# A nanobody against an HTH MarR-type domain-containing protein

The starting design was a nanobody that lay across a mostly helical face of its target, an HTH MarR-type domain-containing protein from Pseudomonadota, using all three CDRs and part of its framework.

Target sequence: MPIRSKCACTRVRRAARVLTSLYDEALATTGLTIAQFALLRAVGRLETPNVSELAEEMALERSTLGRNVLVLQRMRLLDVTEGDDLRARRITMTTRAQRLVSSCLPKWEQAQRKVEARLGKEGVSTLFGLLERLEAVT

Starting nanobody: QVQLVETGGGLVQPGGSLRLSCTASGFSSRIQFMTWYRQAPGKQRELVAVIDIKYGPINYTDSVRGRFTISRDNTKNMVYLQMNSLKPEDTAVYYCNVDLEYSWGQGTQVTVSS

The two are predicted to dock like this:
């Protein structure tokens, strides 16, 4: 698939779609998409976040994040608890989610190795450094 | 800066056992995953075992399930890999890692040879 655009946004969005498909395939037997896996990982990192904290971590609009949390709640992978009425609700992973995330890690790693095979170890390191620089612009 | 030190490798006969240790330092307090990887000559590095030190779940690659056991010292940032029933195909440099990052120590050589 040839890529001819000189627009950085277009190029990054195309690469993200290709990677999303690659990781979704690796996780297919788990019942999770890469987006869902990433959200669960973010909840684990943030220790009982509210929606605003989780949305900021994921660089997503609060409404989009809220809908994604509701899907995972219906899958019994997240609990959304009542906090103080002046604070946003708290989000935690269920025991089911904790075990599911752990079982996904070997499959996620297989996708990581496919990326490494395409770019080489140095190519992956360079990519991550460039992405960090892009993300720091804002 | 994360610093990872792996020890405990060596030469062992098929069917033997080894216990690998990893000391990790230079972290904030937010480590969730500790893992063992291995890299055989001419192959890509592969995940062997992972422990979620926050929630507890443990997982292994299929080729080592039932033979290797990952564990952790709860009072220190140390992780272990107990390797039993070793086979020649387990010969590799073994690396520990934290939070699945691209930061690697020197590793420890495990050689299984008759």
């Amino acid at each position: 698939m040839p890529i001819r655009s000189k627009c950085a946004c277009t190029r990054v969005r195309r690469a993200a779609r290709v990677l999303t498909s690659l990781y979704d395939e690796a996780l297919a037997t788990t019942g999770l998409t890469i987006a869902q896996f990433a959200l669960l990982r973010a909840v684990g990192r943030l220790e009982t976040p509210n929606v605003s904290e989780l949305a900021e971590e994921m660089a997503l609009e609060r409404s989009t994040l809220g809908r994604n949390v509701l899907v995972l709640q219906r899958m019994r992978l997240l609990d959304v608890t009542e906090g103080d009425d002046l604070r946003a609700r708290r989000i935690t992973m269920t025991t089911r989610a904790q075990r599911l995330v752990s079982s996904c890690l070997p499959k996620w790693e297989q996708a990581q190795r496919k990326v490494e095979a395409r770019l080489g170890k140095e190519g992956v390191s360079t990519l991550f450094g460039l992405l960090e620089r892009l993300e720091a612009v804002t | 800066q994360v610093q990872l030190v792996e020890t405990g490798g060596g030469l062992v006969q098929p069917g033997g056992s080894l216990r690998l240790s990893c000391t990790a330092s230079g972290f904030s307090s937010r480590i969730q995953f500790m893992t063992w990887y291995r890299q055989a000559p001419g192959k890509q590095r592969e995940l062997v075992a992972v422990i979620d030190i926050k929630y507890g779940p443990i997982n292994y690659t299929d080729s080592v399930r039932g033979r290797f056991t990952i564990s952790r010292d709860n009072t220190k940032n140390m992780v272990y890999l107990q390797m039993n029933s070793l086979k020649p195909e387990d010969t590799a440099v073994y690396y520990c890692n934290v939070d699945l990052e691209y930061s690697w120590g020197q590793g420890t050589q495990v050689t299984v040879s008759s």

Every structure and outcome here was predicted by computation, and none was measured experimentally. Numbering is sequential along each chain, with no antibody scheme applied.

At one end of the site, the binder's Arg30 and Lys54 met target Glu47, and binder Tyr55 rested against target Met93 and Gln98. In the middle, binder Phe33 and Val50 covered target Leu105, binder Pro57 and Asn59 sat by target Ser102, and framework Tyr37 hydrogen-bonded to target Glu109. CDR3 placed Leu100 on target Trp108 and Tyr102 on target Val124 and Phe128.

## Around target Glu47

The first trial, p.Lys54His in CDR2, weakened predicted binding. The lysine had hydrogen-bonded to the backbone of target Gly44 while lying against Glu47. Histidine bonded to Glu47 instead, and the pose shifted, separating binder Tyr55 from target Met93 and binder Leu47 from target Glu109. The shorter side chain probably could not reproduce the lysine's reach.

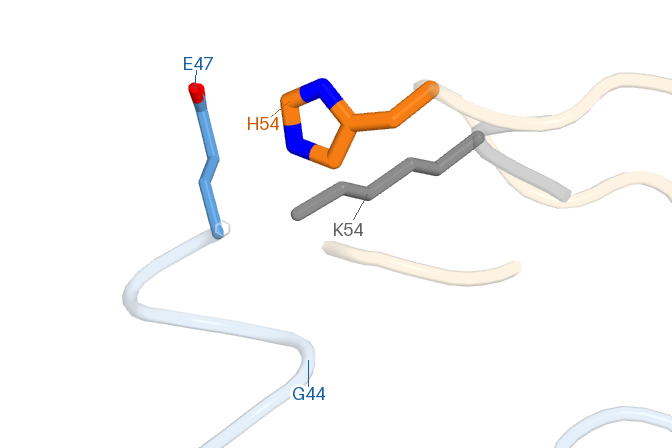
The p.Lys54His replacement beside target Gly44 and Glu47, with the old side chain in gray, the new one in orange and target residues in blue. Only one of the repeated predictions is pictured each time, with dashes for its possible hydrogen bonds; a bond that most other predictions lack is treated as absent in the text.

In CDR1, p.Arg30Tyr was disfavored by the calculation. Arginine had leaned on target Glu47, whereas tyrosine only grazed target Arg45, and framework Gln44 lost its hydrogen bond to the backbone of target Arg113. The ring seems to have added bulk without finding a partner.

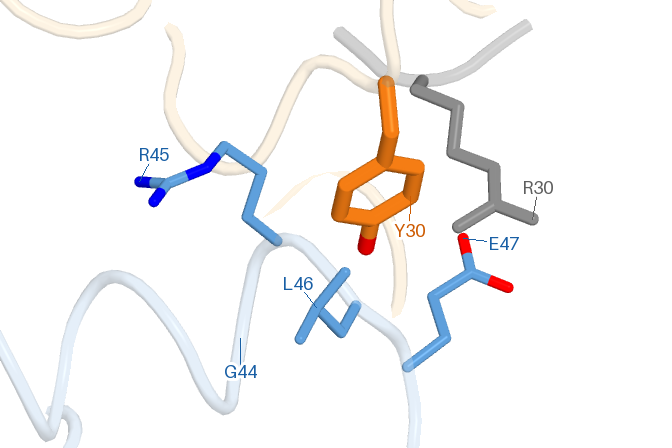
The p.Arg30Tyr replacement near target Gly44, Arg45, Leu46 and Glu47.

## The ends of the site

With p.Tyr102Asn in CDR3, predicted binding was far weaker. The variant could not be placed reliably on the target, so there were no new contacts to read. A small polar amide is presumably a poor substitute for a ring lying on hydrophobic target Val124 and Phe128.

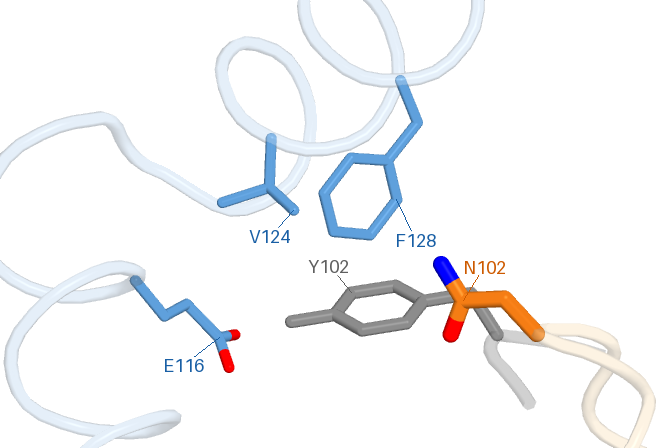
The p.Tyr102Asn variant laid onto the earlier design's pose, with target Glu116, Val124 and Phe128.

At the CDR2 end, p.Tyr55His made the modelled interface deteriorate. Histidine lost target Met93 and scarcely reached Gln98, and neighboring Lys54 gave up its bond to target Gly44. A new salt bridge from binder Asp99 to target Arg41 apparently did not compensate.

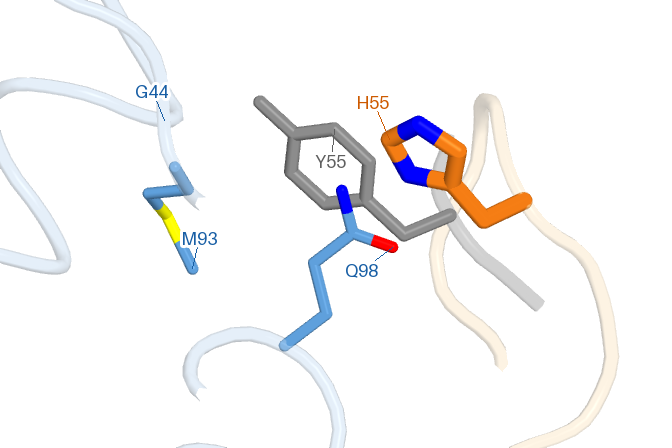
The p.Tyr55His replacement with target Gly44, Met93 and Gln98.

Back in CDR3, p.Tyr102Val gave weaker predicted binding. Valine held on to target Phe128 but no longer reached Val124. The setback was milder than with asparagine, suggesting that hydrophobic character helped here and that size mattered too.

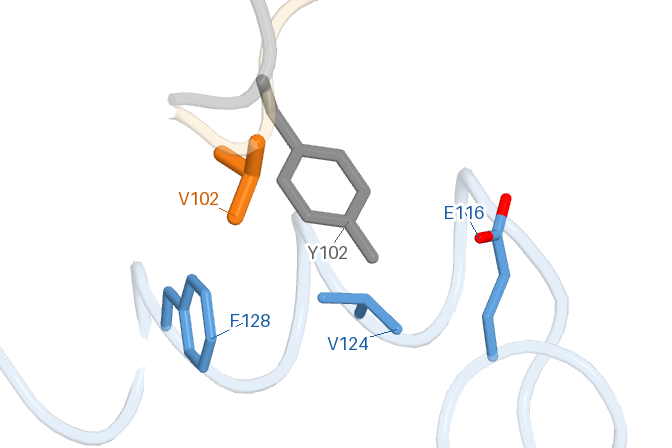
The p.Tyr102Val replacement with target Glu116, Val124 and Phe128.

The p.Tyr55Phe trial left predicted binding essentially unchanged, and tyrosine was retained. Phenylalanine stayed against target Gln98 although the Met93 contact lapsed. Neither that contact nor the hydroxyl seemed essential as long as a six-membered aromatic ring remained.

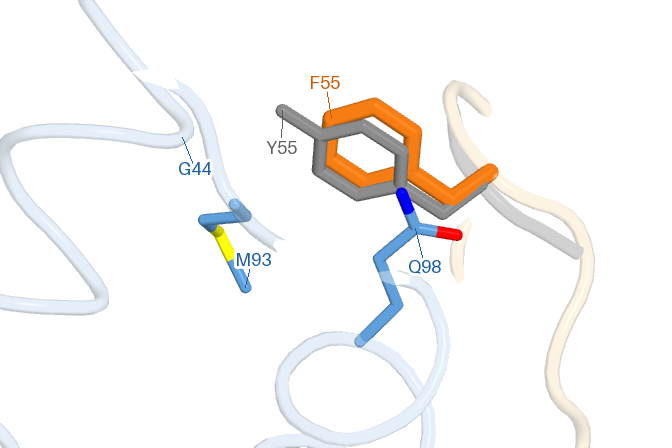
The p.Tyr55Phe replacement with target Gly44, Met93 and Gln98.

## The CDR1 edge

The calculation was indifferent to p.Arg30Gly, which was not carried forward. Glycine gave up target Glu47 and made no lasting contact of its own. Since the arginine was dispensable, the earlier penalty for tyrosine more likely came from accommodating the ring than from losing the charge.

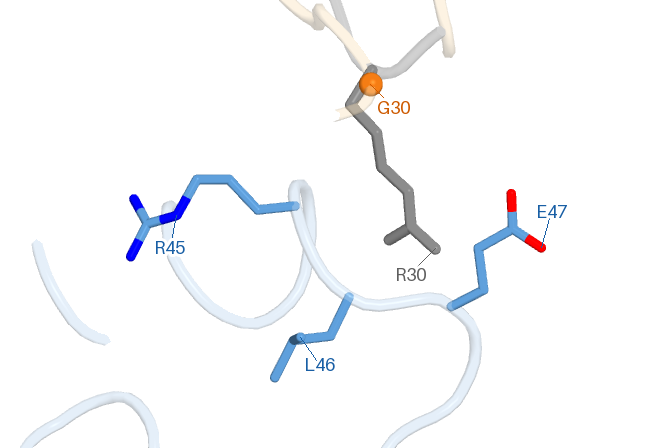
The p.Arg30Gly replacement near target Arg45, Leu46 and Glu47.

Nearby, p.Gln32Tyr was disfavored. Glutamine had only brushed target Gly44 and Arg45, while tyrosine settled against both and against Arg41, hydrogen-bonding to that residue's backbone and side chain. However, binder Phe33 lost Arg41, and framework Gln44 and Leu47 lost target Arg113 and Glu109, respectively. The local gains may have come at the expense of the wider fit.

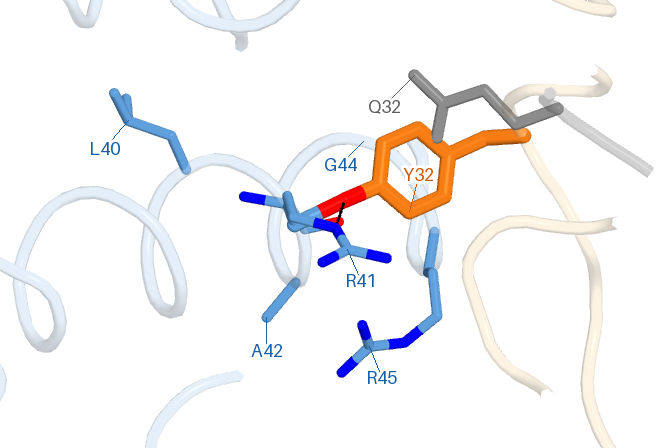
The p.Gln32Tyr replacement among target Leu40, Arg41, Ala42, Gly44 and Arg45.

## The helix carrying target Ser102 and Leu105

With p.Asn59Thr in CDR2, the modelled interface improved, and this variant became the working design. Threonine preserved the hydrogen bonds to the backbone and side chain of target Ser102, while trading contact with Ser103 for Pro106. Binder Leu47 also reached target Leu105. A hydroxyl paired with a methyl group plausibly suits a spot where a serine lies beside a nonpolar proline ring.

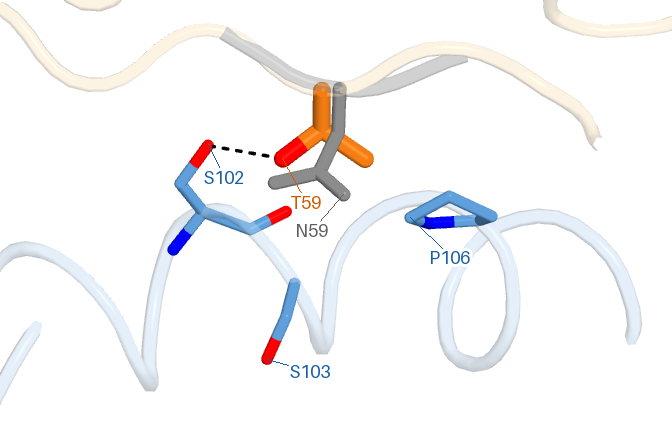
The p.Asn59Thr replacement with target Ser102, Ser103 and Pro106.

On that background, p.Leu100Phe in CDR3 strengthened predicted binding and joined the working design. Phenylalanine touched target Leu105 and Trp108 just as leucine had, so the contacts alone do not explain the gain, though a broader ring may have filled the space better. The gain came even though binder Arg30 lost a salt bridge to target Glu47 and binder Arg45 approached the like-charged target Arg113.

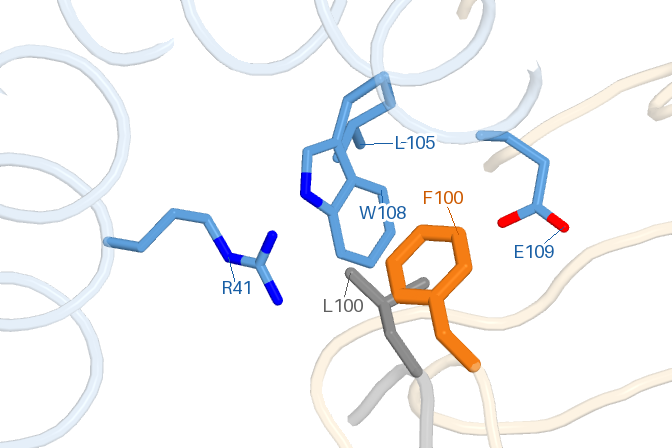
The p.Leu100Phe replacement with target Arg41, Leu105, Trp108 and Glu109.

In CDR1, p.Phe33Leu made the modelled interface deteriorate sharply. Leucine kept target Leu105 but lost Arg41, and farther away binder Tyr102 came off target Gln112 and Val124. An aromatic face can lie against both an arginine and an aliphatic side chain, and may thereby have steadied the whole pose.

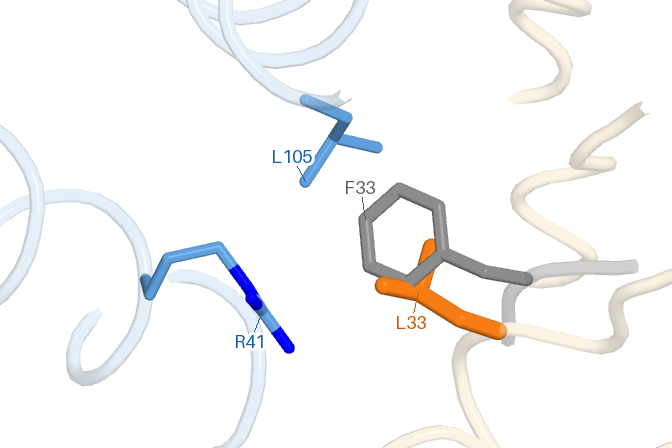
The p.Phe33Leu replacement with target Arg41 and Leu105.

At the same position, p.Phe33Glu was strongly disfavored, and no dependable binding orientation emerged. Glutamate could in principle pair with target Arg41, but removing the ring and putting a charge beside target Leu105 probably cost much more.

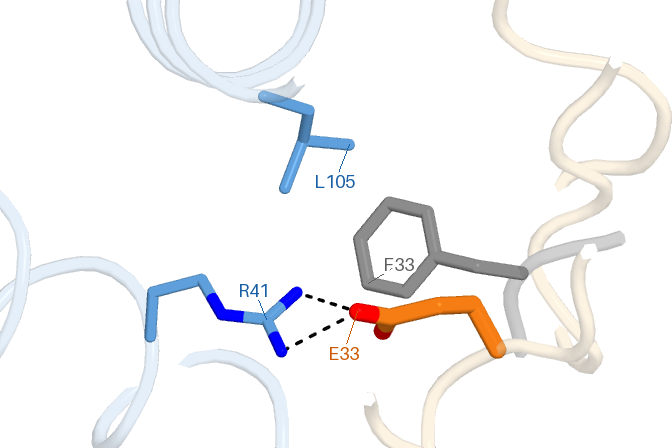
The p.Phe33Glu replacement, with target Arg41 and Leu105 drawn.

## The patch at target Val124 and Phe128

The p.Tyr102Trp replacement was favored by the calculation and entered the working design. Tyrosine had by then been hydrogen-bonding to target Gln112. Tryptophan gave up that bond but spread over target Gln112 and Glu116 while still covering Val124 and Phe128, and binder Phe100 gained contact with target Glu109. Together with the asparagine and valine results, this suggested that broad nonpolar surface mattered most here.

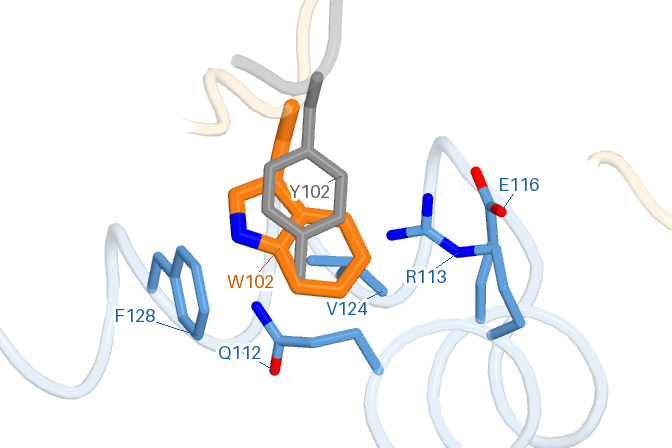
The p.Tyr102Trp replacement with target Gln112, Arg113, Glu116, Val124 and Phe128.

## CDR2 against target Gln98 and Ser102

With p.Ile58Tyr, predicted binding became much weaker. Isoleucine had hardly met target Ser102, whereas tyrosine lay against it, and binder Tyr60 picked up target Ser102 and Pro106. Meanwhile binder Gln44, Leu47 and Tyr55 lost target Arg113, Glu109 and Gly44, respectively. As at position 32, extra bulk at a marginal contact may have levered the binder out of its seat.

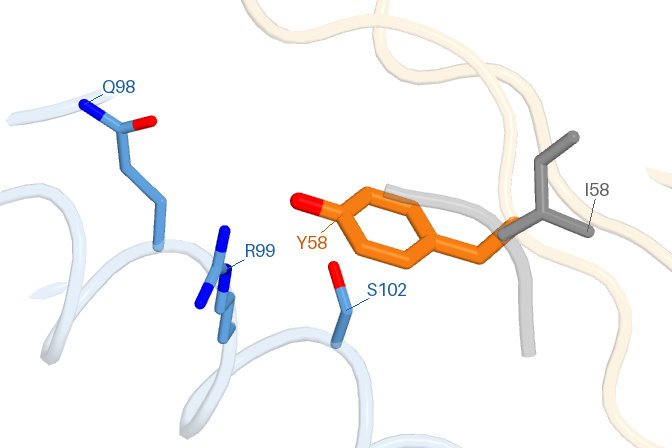
The p.Ile58Tyr replacement near target Gln98, Arg99 and Ser102.

The p.Tyr55Thr trial was heavily disfavored. Tyrosine in the working design had spanned target Gly44, Met93 and Gln98, but threonine touched only Gln98, and binder Lys54 lost its bond to the Gly44 backbone. That bond had also gone with histidine but survived with phenylalanine, so a large ring at 55 may help hold its neighbor in place.

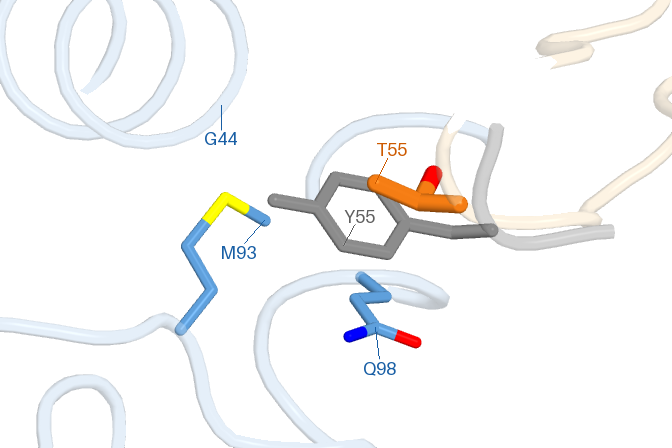
The p.Tyr55Thr replacement with target Gly44, Met93 and Gln98.

## The whole interface

The best design was p.Asn59Thr + p.Leu100Phe + p.Tyr102Trp, with far stronger predicted binding than the start and a confidently modelled interface.

Final nanobody: QVQLVETGGGLVQPGGSLRLSCTASGFSSRIQFMTWYRQAPGKQRELVAVIDIKYGPITYTDSVRGRFTISRDNTKNMVYLQMNSLKPEDTAVYYCNVDFEWSWGQGTQVTVSS

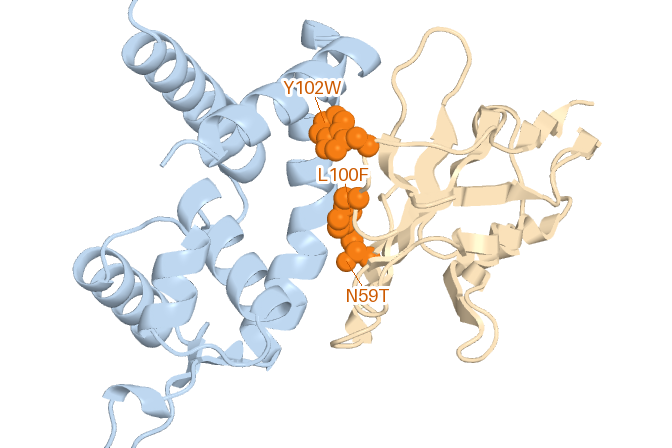
The final complex, with the target in pale blue, the binder in pale orange and the side chains that differ from the start as orange spheres.

The predictions favored a binder with aromatic side chains spread along the site: Phe33 and Phe100 around target Leu105, tryptophan at 102 over target Val124 and Phe128, and tyrosine or phenylalanine at 55 against target Gln98. Among the polar contacts, they favored lysine at 54, reaching target Gly44 and Glu47, and threonine at 59, bonding to target Ser102 while touching Pro106. Framework Tyr37, Gln44 and Leu47 also lay in the final interface, although none was varied.

The calculation disfavored smaller or more polar substitutes for the rings at binder positions 33, 55 and 102, as well as histidine at 54. It also disfavored tyrosine at the peripheral positions 30, 32 and 58, even where that made new contacts. Larger side chains were favored where they built on existing hydrophobic packing, at 100 and 102.